# Designing a minibinder for PilT

The target is twitching motility protein PilT from Eubacteriales.

Target sequence: MIRIILDKEGTGKTKRLIEQANRAALEDGGDIVYIDDNKHHMYELNYKIRFIDTSDFVINDFCVFHGFICGIISENFDISQIYIDDIFKIVKDTMDSFDNFLKDIDDLSKRFNITFTLTLNGDPNTAPEFLKKYVLI

Starting binder: MKRLSKLTQKELKEMLKFVYKKLKKKYGNNELMKDFLKLEKKYLKELKNNKTVSKDVDYFAYGVISSALSHDKEVMDFYKKIQ

This is the structural model for those sequences.
Amino acid sequence: MIRIILDKEGTGKTKRLIEQANRAALEDGGDIVYIDDNKHHMYELNYKIRFIDTSDFVINDFCVFHGFICGIISENFDISQIYIDDIFKIVKDTMDSFDNFLKDIDDLSKRFNITFTLTLNGDPNTAPEFLKKYVLI
Amino acid sequence: MKRLSKLTQKELKEMLKFVYKKLKKKYGNNELMKDFLKLEKKYLKELKNNKTVSKDVDYFAYGVISSALSHDKEVMDFYKKIQ
Repeated sequence: MIRIILDKEGTGKTKRLIEQANRAALEDGGDIVYIDDNKHHMYELNYKIRFIDTSDFVINDFCVFHGFICGIISENFDISQIYIDDIFKIVKDTMDSFDNFLKDIDDLSKRFNITFTLTLNGDPNTAPEFLKKYVLI
Repeated sequence: MKRLSKLTQKELKEMLKFVYKKLKKKYGNNELMKDFLKLEKKYLKELKNNKTVSKDVDYFAYGVISSALSHDKEVMDFYKKIQ
């Protein structure tokens, strides 16, 4: 399942993501991964959450980021949920490429039984049509 | 301590070898391991060919190593050792 927190910048999306990740760490029996482009929120997360900081890398292609996620999954078969804060801050690529990326991680989600939750800056009232097939929260 | 993005190709291969040895010990050769490798075979094929490795393959390797470093002290100790 792919879940997307879509709202305008500065509306508390990161806080909602952290709250959901922390709830999952308490309720879910699998491993929880949290991906961010900095460490600012690392100490707000439950200690069981596997934190991955992407700031060491320049990622300008969603295909590359998909490969990065595949690498994460290949190292840990017990992952049940992956949280990604501010997807376009991590990946400097186009909205058209994002559509294809969502299809690629939806395949990973179904094959490996992983729930992905992402934050995305945007107006929920004018969301691109391709986003409507996912769970907008 | 050197950032992952600054590792040489030799160092990157050493990190992957160490991580995969631990994975093989933990999971053995179960069908889940084989099925995942089939899905990601393009990345492993480029590593095996000993040619200039594409950026996609480097980032697959960075994903493996980042995940291991997020939870495995032995991998962290090895990472410090090779620098």

All structures and outcomes here are computed predictions, untested by experiment.

## R3K + L23F + Y27E + L39F

Q: What do these replacements in the binder's opening loop and first two helices do?

A: Computed binding goes down sharply. Binder E27 only grazes target F77, where tyrosine packed, and binder F39 loses leucine's contact with target F112. The pose shifts, breaking backbone hydrogen bonds from binder L4 and S5 to target D56.

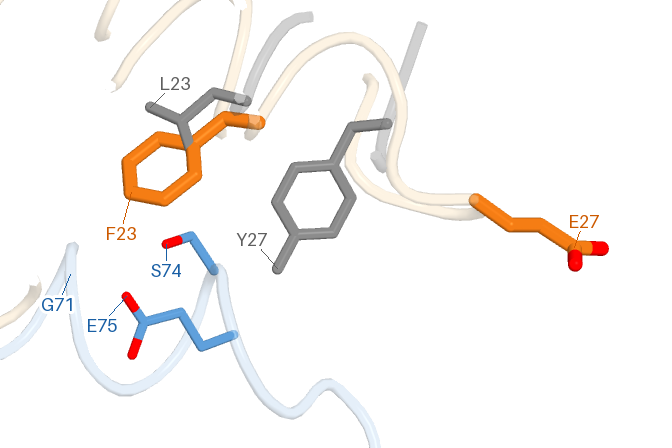
L23F + Y27E near target S74 and E75, with old side chains overlaid in gray, new ones orange and target residues blue. Only one of the repeated predictions is pictured each time, with dashes for its possible hydrogen bonds; some don't hold up in repeat predictions, and the text doesn't count them.

## L39E + Y43E + S67R + S70T

Q: How do new charges in binder helices 2 and 3 fare?

A: The modelled interaction gets much weaker, with no reliable pose. Binder L39 and Y43 lay against target F112 and G67, nonpolar sites that probably suit glutamate poorly. Arginine may also crowd target I72.

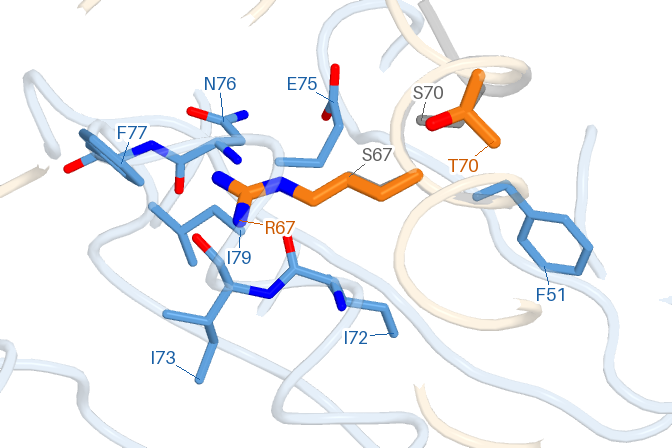
S67R + S70T overlaid on the earlier pose, near target I72 and E75.

## R3H + F60V + Y62F + S66K

Q: What comes of reshaping binder helix 3 and the opening loop?

A: The calculation strongly disfavors this mutant and cannot place it reliably. Valine may be too short to cover target C70 and G71 as binder F60 did, while lysine brings charge to a position that touched hydrophobic target F68.

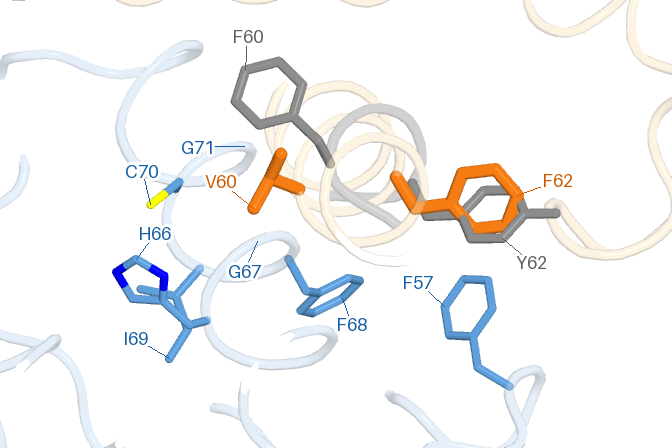
F60V + Y62F overlaid on the earlier pose, near target F57, F68 and C70.

## L23F + K26I + F36V + F60I

Q: What if binder helix 1 gains a phenylalanine while helices 2 and 3 each give one up?

A: Computed binding goes far down, leaving the pose uncertain. Binder F36 and F60 together covered target C70, G71, S74 and F112. Smaller, branched side chains plausibly leave that patch underfilled.

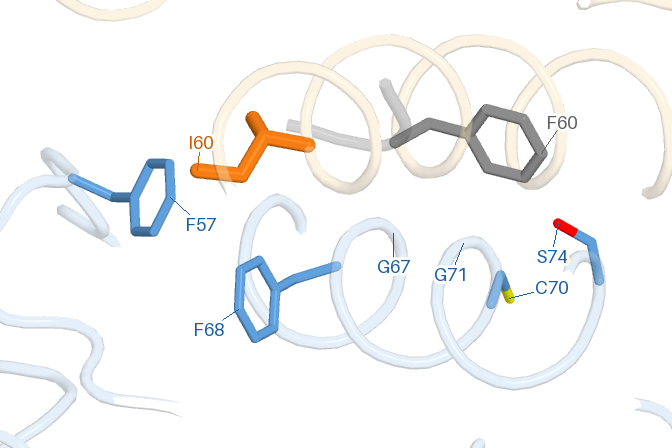
F60I beside target C70, G71 and S74.

## R3Q + K26R + M33V + F60Y

Q: How does a mutant with a hydroxyl on the binder's F60 ring fare?

A: It is heavily disfavored by the calculation. In a shifted pose, binder Y60 meets target H66, G67 and C70, leaving target G71. Binder Q3 and V33 lose their predecessors' contacts with target D56 and F77, and the opening loop's backbone hydrogen bonds break.

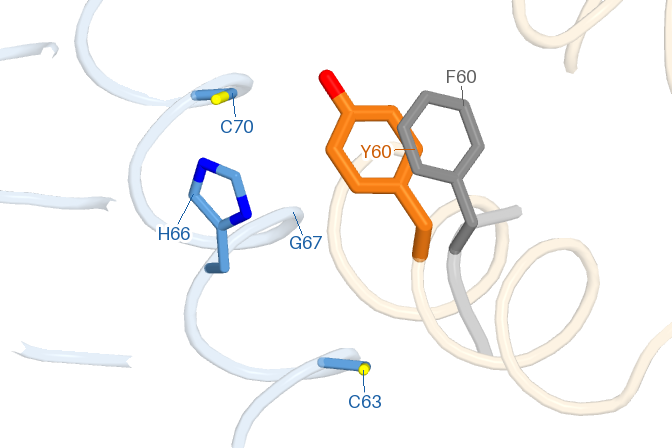
F60Y near target H66, G67 and C70, with the old binder overlaid.

## E40F + F60L + Y62L

Q: What about two leucines in binder helix 3 and a phenylalanine in helix 2?

A: The modelled interaction gets weaker. Binder L62 still touches target F57 and F68, and position 40 still lacks a steady partner. Binder L60 keeps target G71 but loses target C70, suggesting that the ring's reach matters.

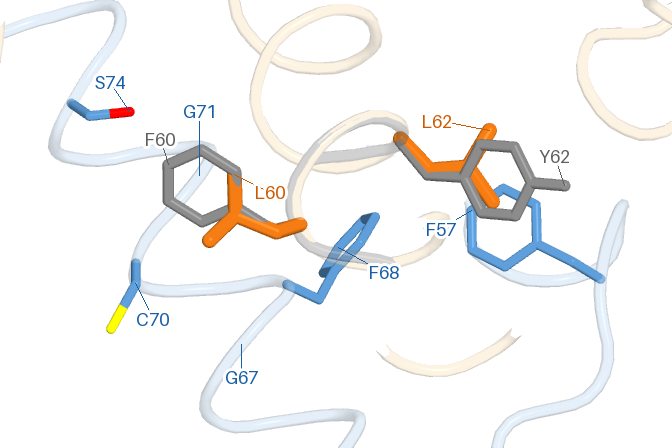
F60L + Y62L near target F57, F68, C70 and G71.

## R3E + E40S + Y59A + G63M

Q: What follows when the replacements redistribute bulk along binder helix 3?

A: Computed binding goes down steeply, and no dependable pose emerges. Alanine removes the side chain that contacted target F57, I59 and V64 and hydrogen-bonded to target V58's backbone. Methionine may not fit where glycine skimmed target F68, G71 and I72.

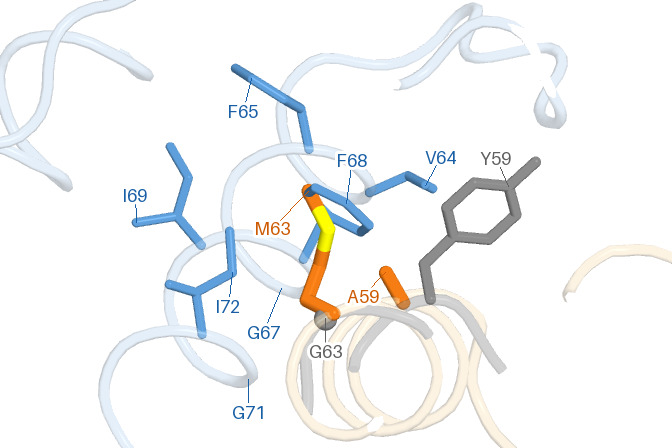
Y59A + G63M overlaid on the earlier pose, near target V64, F68 and G71.

## L23I + N30H + E40Q + S67T

Q: How do modest replacements spread across the binder fare?

A: The modelled interaction gets stronger, and this becomes the working design. Binder I23 and H30 both settle against target F77, while binder Y27 gains a hydrogen bond to target N76. Binder T67 keeps serine's packing against target I72 and E75 without its hydrogen bond, and binder Q40 brushes target S74. Better coverage of the target's F77 loop may explain the gain, although binder L32 lets go of it.

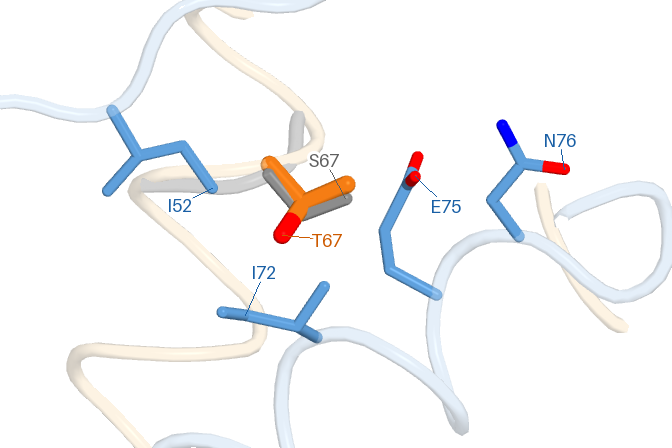
S67T beside target I72 and E75.

## L4I + D35A + F36Y + S66P

Q: What happens with a set that puts proline in binder helix 3?

A: The calculation strongly disfavors it, and its placement is uncertain. Proline may distort the helix. Alanine trims a side chain that touched target F112, and tyrosine adds a hydroxyl where binder F36 sat among hydrophobic target I73, F77 and F112.

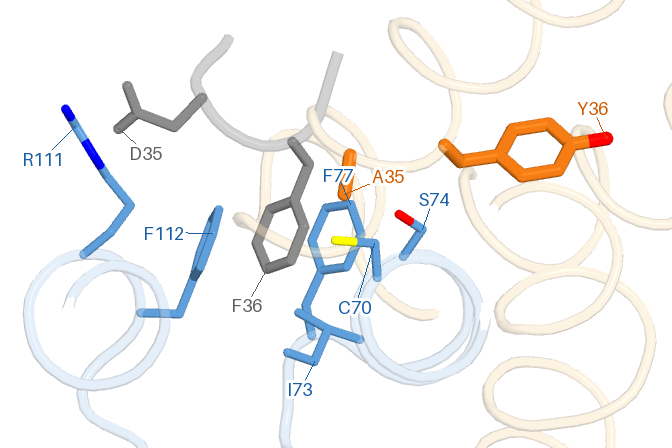
F36Y + D35A overlaid on the earlier pose, near target I73, F77 and F112.

## D35S + Q40F + D56N + H71L

Q: What if the binder becomes less acidic and more hydrophobic?

A: The modelled interaction gets far weaker, with no trustworthy pose. Binder D35 and D56 touched target F112 and V64, respectively. Leucine cannot reproduce binder H71's hydrogen bond to target E75, which may contribute.

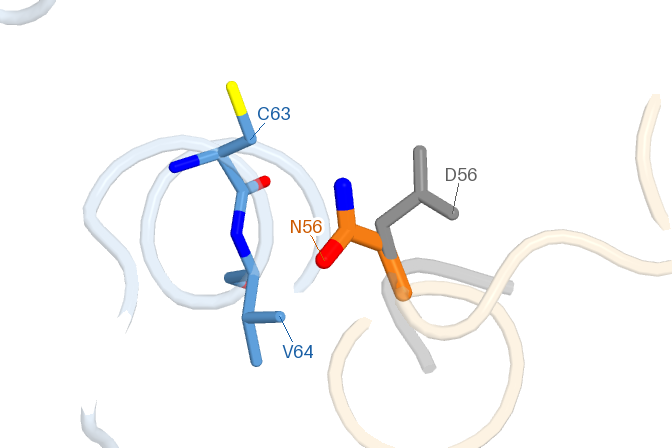
Binder D56N overlaid on the earlier pose, near target C63 and V64.

## D56E + Y62M + K73Q

Q: How do these replacements in binder helices 3 and 4 fare?

A: Computed binding goes up, and all three are carried forward. The longer binder E56 touches target C63 instead of V64. Flexible binder M62 preserves tyrosine's contacts with target F57 and F68, while binder position 73 still has no steady partner. These small differences do not clearly explain the gain.

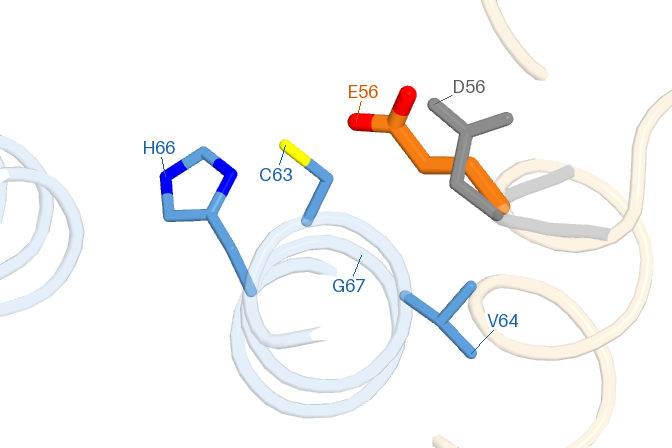
Binder D56E beside target C63 and V64.

## F36L + F60I + T67Y

Q: What if two binder rings become aliphatic and a new ring enters helix 3?

A: Computed binding goes down markedly, and the pose is unresolved. Binder F36 contacted target I73, F77 and F112, and binder F60 covered target C70, G71 and S74. Their replacements probably cover less, while tyrosine may be too bulky beside target I72.

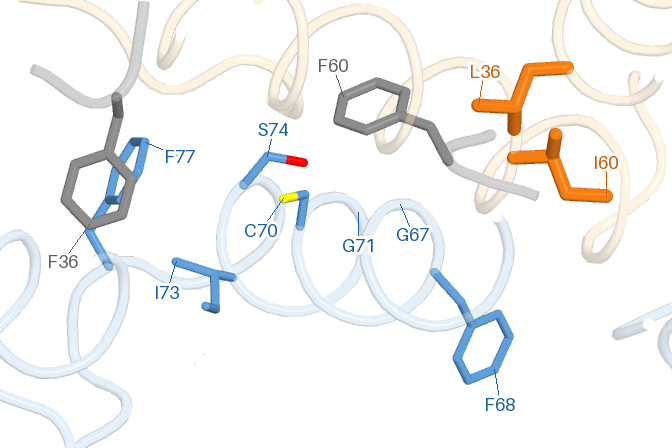
F60I + F36L near target C70, G71, I73 and F77.

## R3K + H30N + T67N + S70T

Q: What do polar exchanges in the binder's loops and helix 3 do?

A: The modelled interaction gets weaker. Binder N67 adds hydrogen bonds to target E75 and the target I72 backbone, and binder T70 meets target R50. However, binder positions 23 and 30 both lose target F77. That packing may be worth more than the added hydrogen bonds, which must compete with water.

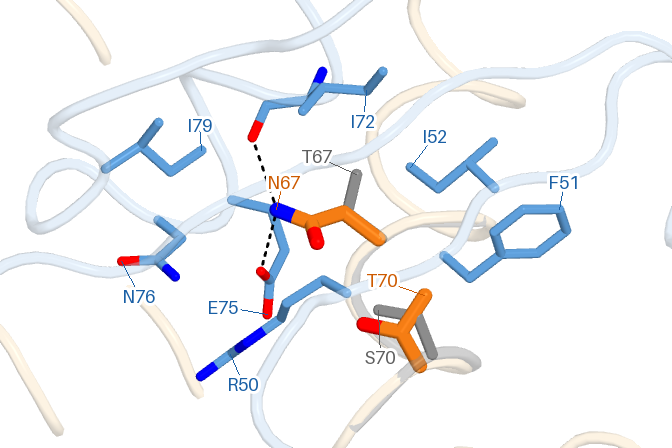
T67N + S70T near target R50, I72 and E75.

## Y27I + E56D + F60Y + A68V

Q: How do these replacements in binder helices 1 and 3 turn out?

A: They are strongly disfavored by the calculation, which finds no reliable pose. Isoleucine cannot make binder Y27's side-chain hydrogen bonds to the target loop spanning N76 to D78. A hydroxyl at binder position 60 may also suit the site at target C70 and G71 poorly.

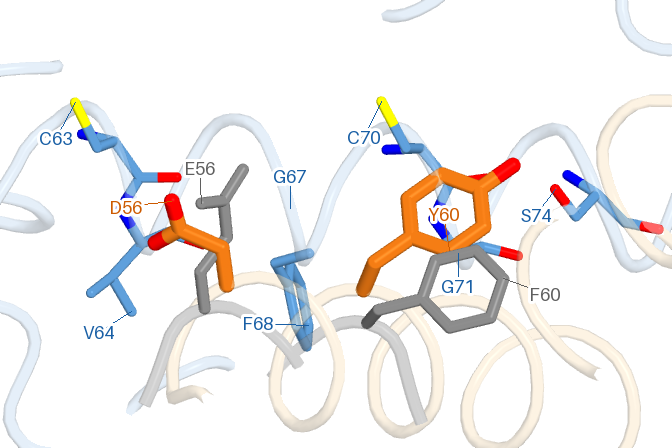
F60Y + E56D overlaid on the earlier pose, near target C63, C70 and G71.

## R3K + K13Y + L16F + L32E

Q: What about lysine in the binder's opening loop, aromatics in helix 1 and glutamate in helix 2?

A: Computed binding goes up, making this the working design. Binder E32 reaches target F77, where leucine had no steady contact. Salt bridges form from binder K26 to target D78 and from binder D35 to target R111. These may outweigh the bridge to target D56 lost with R3K. Binder Y13 and F16 have no steady target partners, so any contribution is probably indirect.

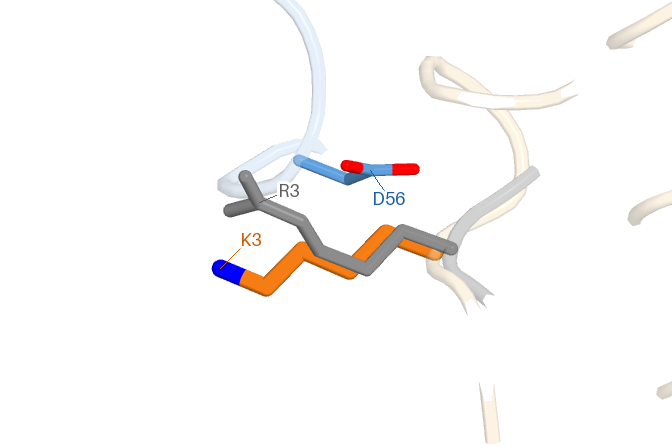
R3K beside target D56.

## K3R + I23L + H30N + H71K

Q: What if three starting residues return, with lysine in the loop after binder helix 3?

A: The modelled interaction gets much weaker. Binder K71 trades histidine's hydrogen bond for a salt bridge with target E75, and binder positions 3 and 23 keep their partners. But binder N30, K26 and Y27 lose contacts with target F77, D78 and N76, respectively, again suggesting that this target loop matters.

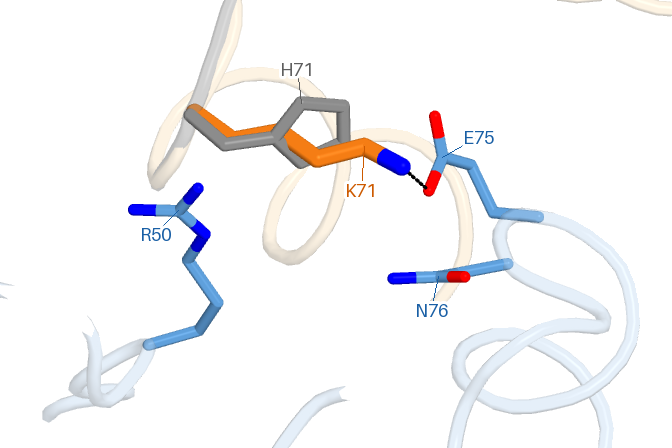
H71K near target R50 and E75.

## What PilT wants from a binder

The best design combines L23I + N30H + E40Q + S67T, D56E + Y62M + K73Q and R3K + K13Y + L16F + L32E. Its modelled interaction is far stronger than the starting binder's.

Final binder: MKKLSKLTQKELYEMFKFVYKKIKKKYGNHEEMKDFLKLQKKYLKELKNNKTVSKEVDYFAMGVISTALSHDQEVMDFYKKIQ

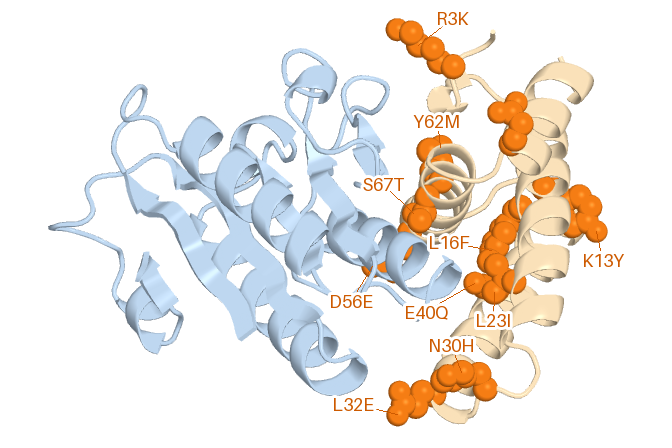
The final complex, with the target pale blue, the binder pale orange and side chains that differ from the start as orange spheres.

No replacement is tested alone, so individual roles are inferred. The predictions favor broad hydrophobic coverage: binder F36 against target I73 and F112, binder F60 over target C70 and G71, and binder Y59 and M62 against target F57 and F68.

Around that core, they favor binder Y27 and H30 at the target's F77 loop, hydrogen bonds from binder L4 and S5 to target D56, and salt bridges from binder K26 and D35 to target D78 and R111. Near target E75, compact threonine at binder position 67 and hydrogen-bonding histidine at 71 appear suitable.

The predictions disfavor mutants that shrink or hydroxylate binder F36 or F60, remove the rings at binder positions 27, 30 or 59, or put bulk at 63 or 67 or proline at 66 in binder helix 3.